Editing a minibinder against a helix-turn-helix domain protein

The target is a helix-turn-helix domain protein from Bacillota: MAEILIVDDDKHARTEIRTFIEESKFRFLTIYEANTAQRGMILLKQNRPSVLILDISLPDMDGIRFGRSALQLYSDLPVIVVTQLKMFEFVQEAINSGFSAYLLKPLSRNELYETLERILPMGLNREITQTINGNRNFSSDLKNPIESAIQFIQMNYGYPLTLKEVADHVYLSPSYFSRLFKEEVGMTFVEYLSFVRVQKAKSLLRFSSLPIEAIAHNTGFSNPGYFATTFKKIVGKTPSEYREQFYFQEKGVKS

The starting minibinder is: SREGDRQSARVALGVFSRMLHARSSGRLFLVLLYPFLTFVPDLSEETFDEMMRMVRRSDRSREVREEALRIIREHQRERRARQ

A model of the two together, with the target as the first chain:
């Protein structure tokens, strides 16, 4: 059963997150809440959630430390930070700890939905699988190595991710994987990964207040300069230029 | 600005076209299609219309084309609802 665990000592924040989820296509997910890290850990040990949403400022423990403990229990658990703390060092620490996203309060409905869509590909893949497997002509198992690679990329594009790692994940040599991926996807692994990362960065630039360097890291770019170059190549604008167009739209002023 | 918006749409349609015409099974194409529609945040109505035209003219089987169109239309409706 797909579940969300929210750990935040602020009842208003938990209620807001719950309301946004219940008013979305994710409304089928069961939501569990905890107001302390200790209570959150008890719930984690009882049932593995599909995603953990946490605040850094918890009364009994540093929330990043709590999130690391959750990843020790479930190494592939998506962890989303929702917090008012804007400091780049906390964003960097969350990224280095293997967390999946860092969202700033006040939380935007669209920002939460885009993040959940990126992080819960298992739910999206389940819907596709149910639709496809209900039609005899599309039936296949998930052992197709390129299908498995796409799922792995969907869950890991926000981290450093090499051709070799994905090839190893699907038990193929890097050279054979590279050729097969290009044949079946229509583009190279690097082209596909870059495209996905840039598309996700667009959403974060528009719907979050994260610094551009944090967006680069959150979408899997190790180097902000490389991020900016790649983004401009695909979008035709720098990340700053892209973000600025929505800032002026919000204020009702055109540049 | 307008050139950036055209560039972004052109690249997205190019990626879609390469996935549509790749040597993939119908299942794999549909598996690729769903995250594509989810990941690309700024698909315009014109881009949705062009994707649907591409699907109709493609060499994919009738079953794959019909399911792809259903998926594309569903995402188009979802985007309108989000406003």
């Amino acid at each position: 059963m797909a579940e969300i665990l929210i750990v935040d000592d602020d009842k208003h924040a938990r209620t807001e997150i719950r309301t946004f989820i219940e008013e979305s296509k994710f409304r089928f997910l069961t939501i569990y809440e905890a107001n302390t890290a200790q209570r959150g850990m008890i719930l984690l040990k009882q049932n593995r959630p599909s995603v953990l949403i946490l605040d850094i400022s918890l009364p009994d423990m540093d929330g990043i430390r709590f999130g690391r403990s959750a990843l020790q229990l479930y190494s592939d658990l998506p962890v989303i930070v929702v917090t008012q703390l804007k400091m780049f060092e906390f964003v960097q620490e969350a990224i280095n700890s293997g967390f999946s996203a860092y969202l700033l309060k006040p939380l935007s409905r669209n920002e939460l939905y885009e993040t959940l869509e990126r992080i819960l590909p298992m739910g999206l893949n389940r819907e596709i699988t149910q639709t496809i497997n209900g039609n005899r002509n599309f039936s296949s198992d998930l052992k197709n190595p390129i299908e498995s690679a796409i799922q792995f990329i969907q869950m890991n594009y926000g981290y450093p991710l090499t051709l070799k790692e994905v090839a190893d994940h699907v038990y193929l040599s890097p050279s054979y994987f590279s050729r097969l991926f290009k044949e079946e996807v229509g583009m190279t692994f690097v082209e596909y990964l870059s495209f996905v990362r840039v598309q996700k960065a667009k959403s974060l630039l528009r719907f979050s207040s994260l610094p551009i360097e944090a967006i680069a890291h959150n979408t899997g770019f190790s180097n902000p300069g490389y991020f900016a170059t790649t983004f401009k190549k695909i979008v035709g604008k720098t990340p700053s230029e892209y973000r600025e167009q929505f800032y002026f739209q919000e204020k009702g002023v055109k540049s | 600005s307008r050139e950036g918006d055209r560039q972004s749409a052109r690249v997205a349609l190019g990626v879609f076209s390469r996935m549509l015409h790749a040597r993939s099974s119908g299942r794999l194409f549909l598996v690729l299609l769903y995250p594509f529609l989810t990941f690309v945040p700024d698909l315009s109505e014109e881009t949705f219309d062009e994707m649907m035209r591409m699907v109709r003219r493609s060499d994919r089987s009738r079953e794959v084309r019909e399911e792809a169109l259903r998926i594309i239309r569903e995402h188009q409706r979802e985007r309108r609802a989000r406003q």

All structures and binding effects here are computed, not measured.

Round 1 makes Q7D, A22K and Y34R in the starting binder, our first reference. Q7 hydrogen-bonds to the target's K233 backbone, loop residue A22 rests against its E184 and V185, and Y34 lies on its L124 and I128. The prediction is a large regression. No reliable bound arrangement emerges; three new charges at close contacts may be too much.

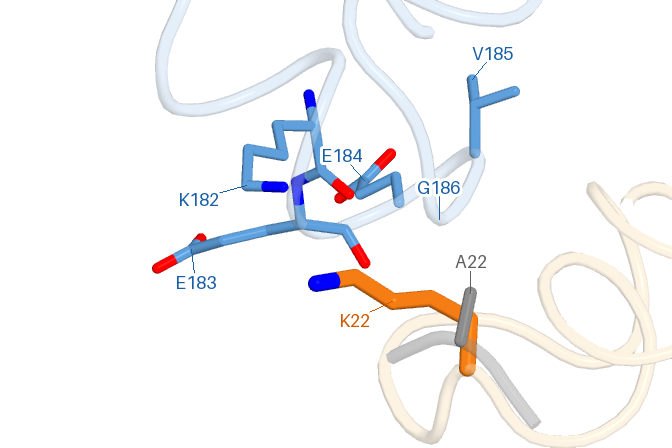
A22K overlaid on the reference pose near target E184 and V185, with the old side chain gray, the new one orange and target residues blue. Throughout, dashed lines are the polar contacts of just the one model drawn; a bond that most other predictions lack is treated as absent in the text.

Round 2 pairs S1N with D42N. S1 grazes the target's K237, while D42 forms a salt bridge with its K202. In silico, the pair should lower affinity sharply. N1 gains a hydrogen bond to K237, but N42 loses contact, so the missing charge pair is a plausible cause.

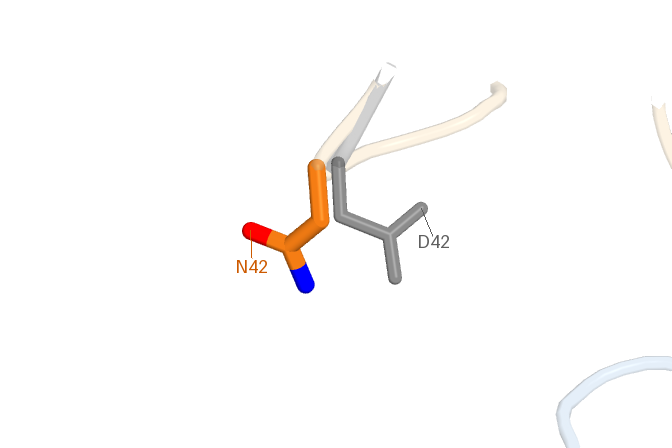
D42N, with the old binder overlaid on the new pose.

Round 3 tries A22P and F39Y, the latter in helix 2 against the target's Q154, V196 and K200. If you make both, predicted binding drops steeply. The model finds no convincing complex. Proline may distort the loop, or the added hydroxyl may fit poorly.

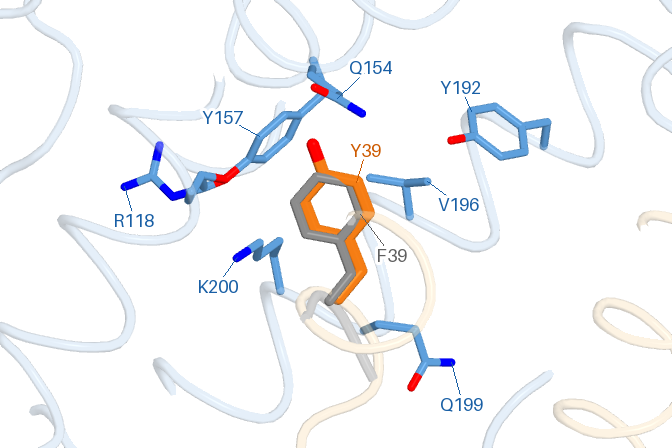
F39Y overlaid on the reference pose near target Q154, V196 and K200.

Round 4 combines F39D with P41G and M52I. P41 sits against the target's K202, and M52 is off the interface. The prediction is an improvement, and this becomes the reference. D39 meets the target's Q199 and forms a salt bridge with K200, while G41 and I52 make no lasting contact. Charge pairing may suit this spot better than a ring, though no substitution is tested alone.

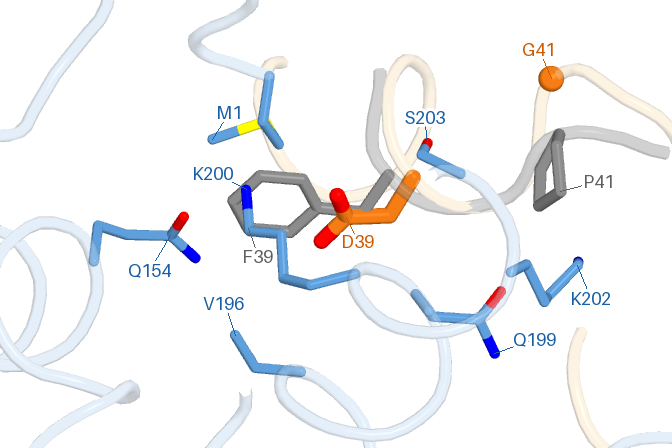
F39D and P41G near target Q199, K200 and K202.

Round 5 makes Q7Y, at the hydrogen bond to target K233, and E67F, where helix 4 brushes the target's T131. In silico, these should leave affinity about the same. Y7 keeps the bond, and F67 covers the target's I128, T131 and I132. The extra hydrophobic contact brings no evident gain, and neither substitution is kept.

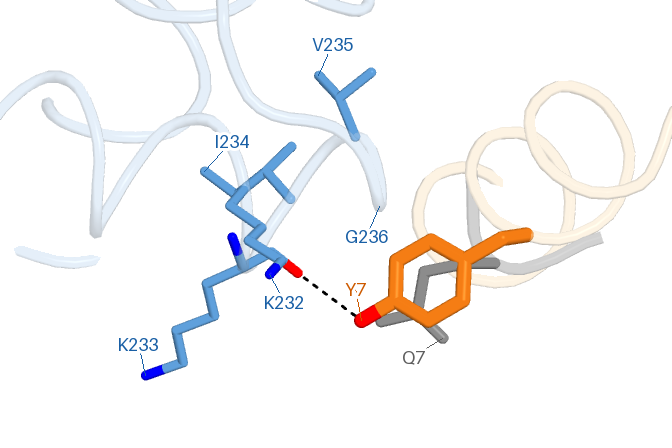
Q7Y near target K233, V235 and G236.

Round 6 brings R27V and Q83Y. R27 touches the target's I132, hydrogen-bonds to N133 and pairs with E147; Q83 is free. With both, predicted binding falls a long way. V27 reaches only the target's F138, and Y83 skims R206. Valine probably lacks the length and charge this site uses.

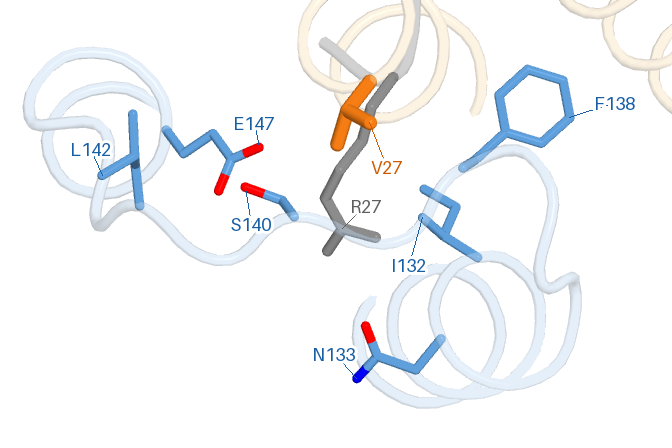
R27V near target I132, F138 and E147.

Round 7 tests Q7R and V11F in helix 1, where Q7 bonds to the target's K233 and V11 touches I234. The computed result is a large step down. R7 loses the hydrogen bond, while F11 adds contact with target F195. The lost bond, a positive charge among lysines, or crowding by the ring could be responsible.

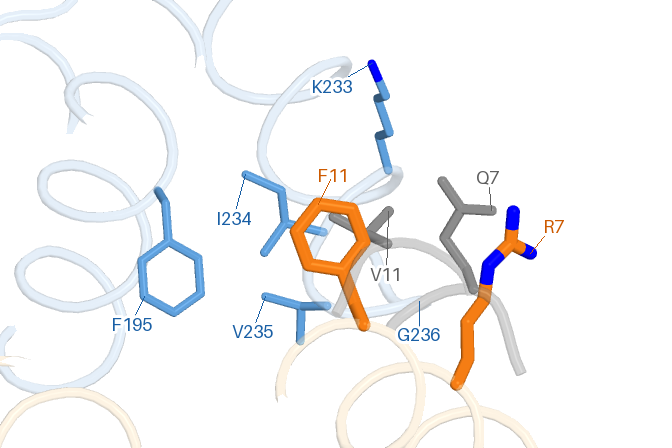
Q7R and V11F near target F195, K233 and I234.

Round 8 makes F36Y and D42W. F36 lies against the target's F195, and D42 engages its K202 and Y242. In silico, affinity should fall markedly. Y36 retains its partner, but W42 holds neither. This again suggests the aspartate helps here, although a hydroxyl at 36 may also cost something.

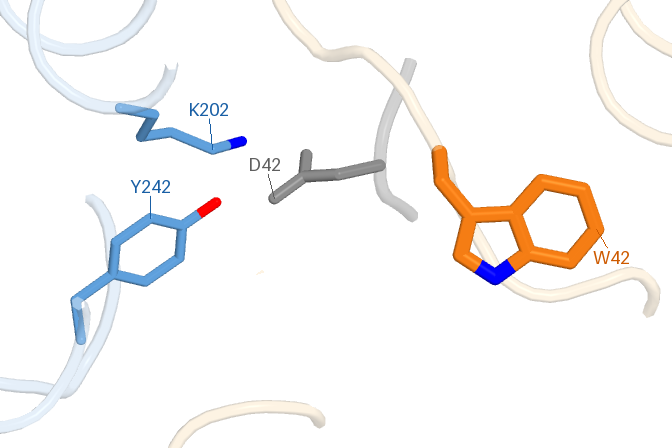
D42W near target K202 and Y242.

Round 9 combines M19W, A22R and E67S. The old residues touch the target's M187, E184 and V185, and (lightly) T131, respectively. Make all three and predicted binding goes far down. W19 and R22 gain hydrogen bonds to the target backbone, but the binder shifts, losing R18's salt bridge to target E191 and R23's backbone bond to target E183. The bulkier residues probably unseat the loop.

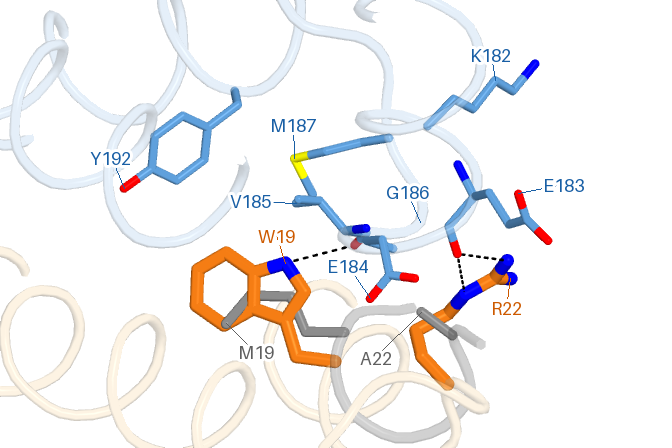
A22R and M19W near target E183, V185 and M187.

Round 10 makes A12N in helix 1 and E74R in helix 4, where neither old residue holds a contact. The prediction is an improvement, and both enter the reference. N12 grazes the target's F195 and Q199, while R74 hydrogen-bonds to its S75 and pairs with E127. Binder D39 also gains a hydrogen bond to target Q154. Any of these might contribute.

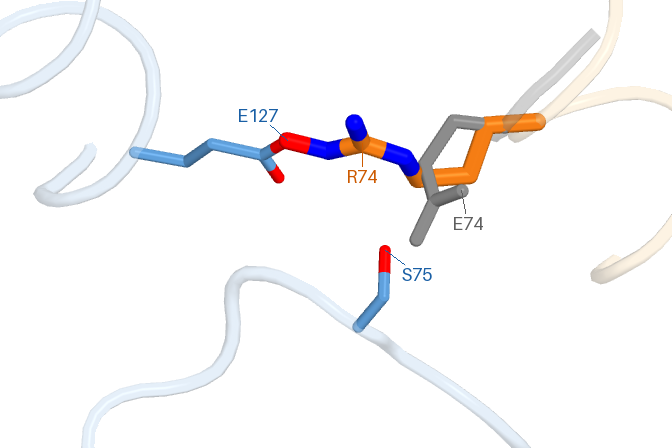
E74R near target S75 and E127.

Round 11 reverses that charge with R74E and adds V40A, trimming a side chain that rests on the target's F195 and Q199. In silico, affinity should hardly change, so the reference stands. E74 loses its contacts and A40 keeps only faint ones. Apparently neither original side chain is essential.

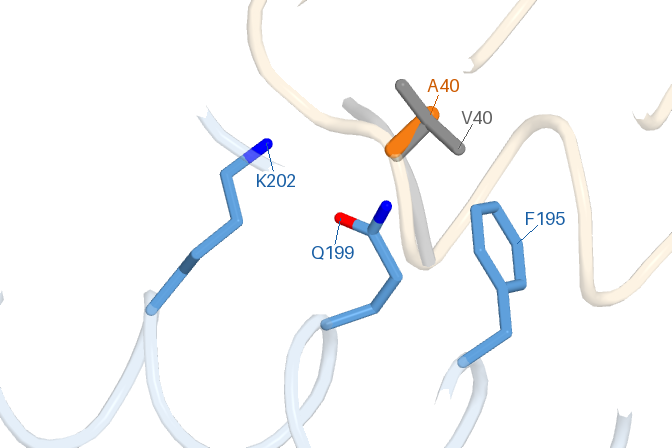
V40A near target F195, Q199 and K202.

Round 12 tries S24G and R82E. S24 touches the target's E184, and R82 its Y74. If you make these, predicted binding stays put, and the reference is unchanged. The binder shifts, G24 bonds backbone to backbone with E184, and E82 comes free. Gains and losses may cancel.

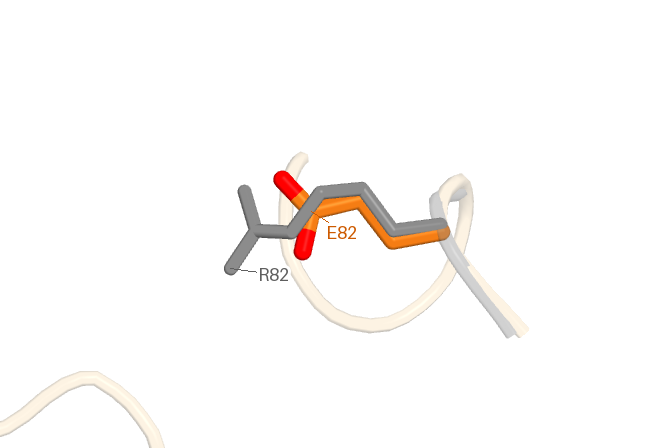
R82E, with the old binder overlaid on the new pose.

Round 13 makes R27K and L30V in helix 2. R27 now spans the target's I132, D141 and E147, and L30 touches its F138. The prediction is a regression. K27 keeps only the salt bridge to E147, and V30 no longer reaches F138. Charge alone may not replace the lost packing.

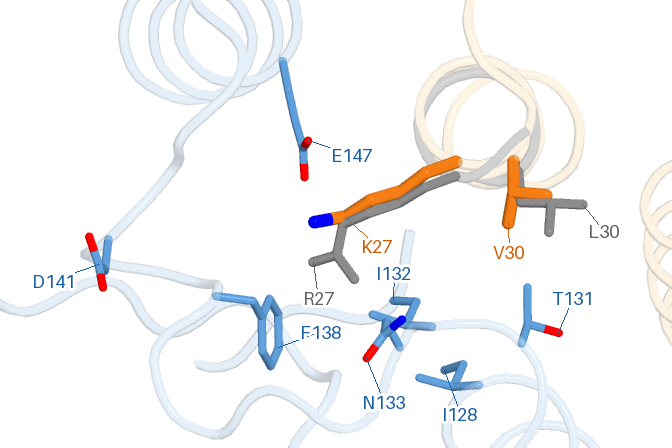
R27K and L30V near target I132, F138 and E147.

Round 14 pairs R18A with R23W. R18 forms a salt bridge with the target's E191, and R23 bonds through its backbone to the target's E183. In silico, affinity should drop heavily. No dependable pose results, plausibly because two positive charges vanish beside an acidic stretch.

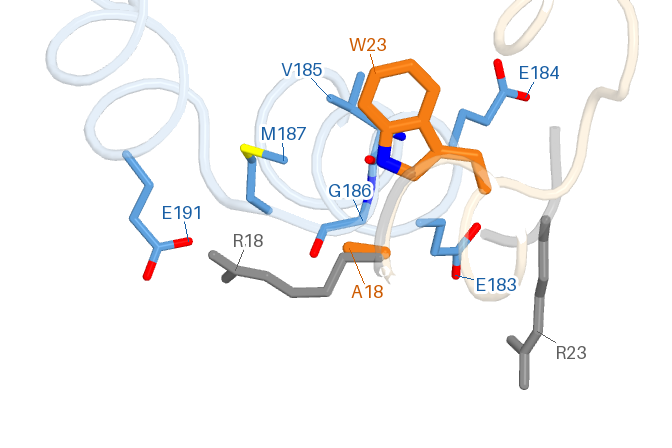
R23W and R18A overlaid on the reference pose near target E183 and E191.

Round 15 makes D5N, L32F and R74Q. D5 skims the target's K237, L32 nestles against its I150 and V185, and R74 pairs with its E127. Together, these send predicted binding far down. F32 also reaches target Y192, while binder R27 and Y34 lose packing and Q74 comes free. Since R74E was tolerated, crowding by the ring is the likelier cause.

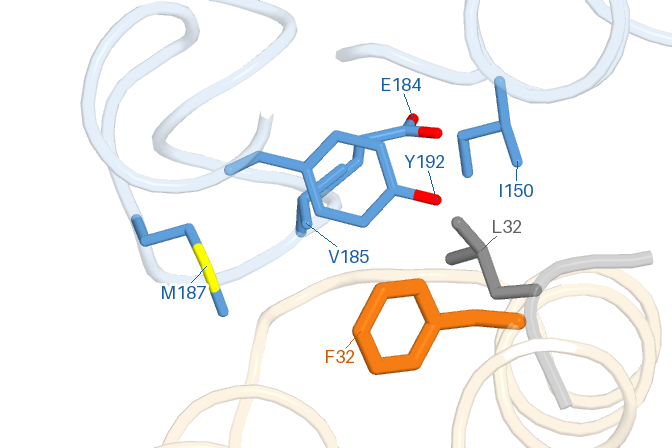
L32F near target I150, V185 and Y192.

Round 16 revisits D42N, now with R74V. In this reference D42 has no lasting contact, while R74 holds the target's S75 and E127. The prediction is essentially no change, and neither is kept. Both new residues stay clear of the target. The aspartate seems to matter only when it engages K202, and R74 again looks dispensable.

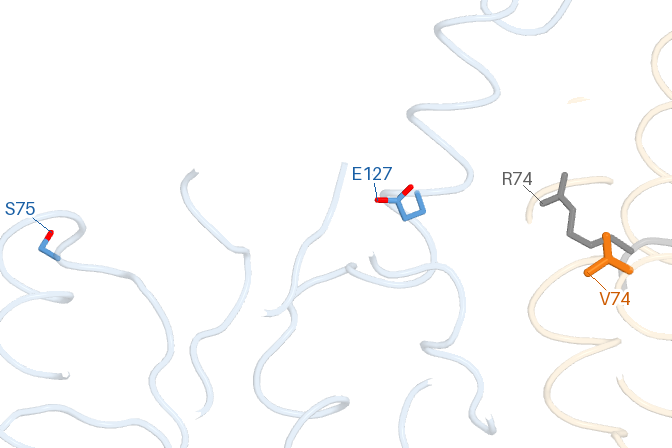
R74V near target S75 and E127.

Round 17 combines S8F, S24D and Y34Q. The old residues touch the target's V235, E184, and E127 and I128, respectively. In silico, the trio should lower affinity greatly. F8 and D24 keep their neighbors, but Q34 loses contact and the binder shifts. Losing the ring, or putting an acid beside E184, could explain it.

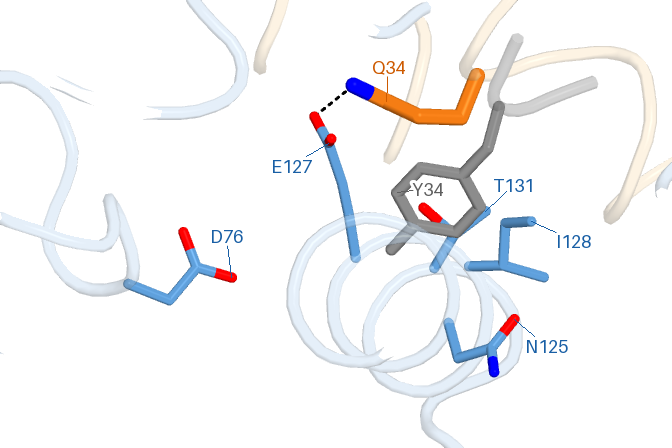
Y34Q near target E127 and I128.

The best design comes from round 10. It carries F39D, P41G, M52I, A12N and E74R, and is predicted to bind far better than the start, with a confidently modelled interface: SREGDRQSARVNLGVFSRMLHARSSGRLFLVLLYPFLTDVGDLSEETFDEMIRMVRRSDRSREVREEALRIIRRHQRERRARQ

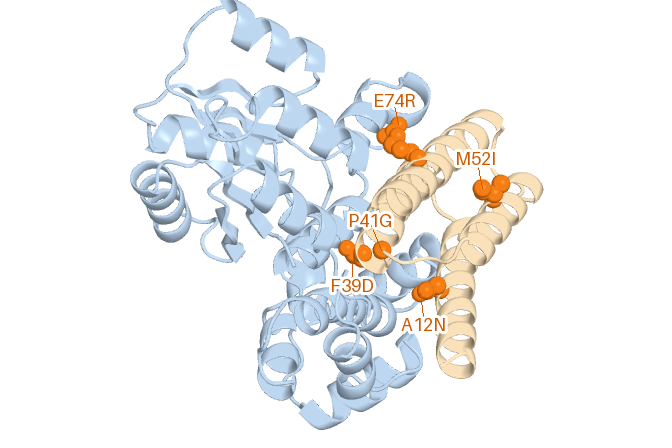
The final complex, with the target pale blue, the binder pale orange and changed side chains as orange spheres.

The predictions favor a hydrophobic center bordered by matched charges, though substitutions came in groups, so each assignment is an inference. Binder V11, V15 and F36 cover the target's I234, M187 and F195, L28 and L32 cover its I146, I150 and V185, and L30 and Y34 reach its F138 and I128. Around them, the favored residues are arginines at 18 and 27 for the target's E191 and E147, aspartate at 39 for its K200, a neutral hydrogen-bonding residue at 7, and a small one at 22, where the loop meets the target backbone.

The predictions argue against bulkier residues at 11, 22 and 32, shorter ones at 27 and 30, and losing the ring at 34. Positions 40 and 74 look forgiving, as does 42 once it no longer engages the target. Extra contacts alone are a poor guide: several variants gain them while unsettling the rest of the interface, and are predicted to bind worse.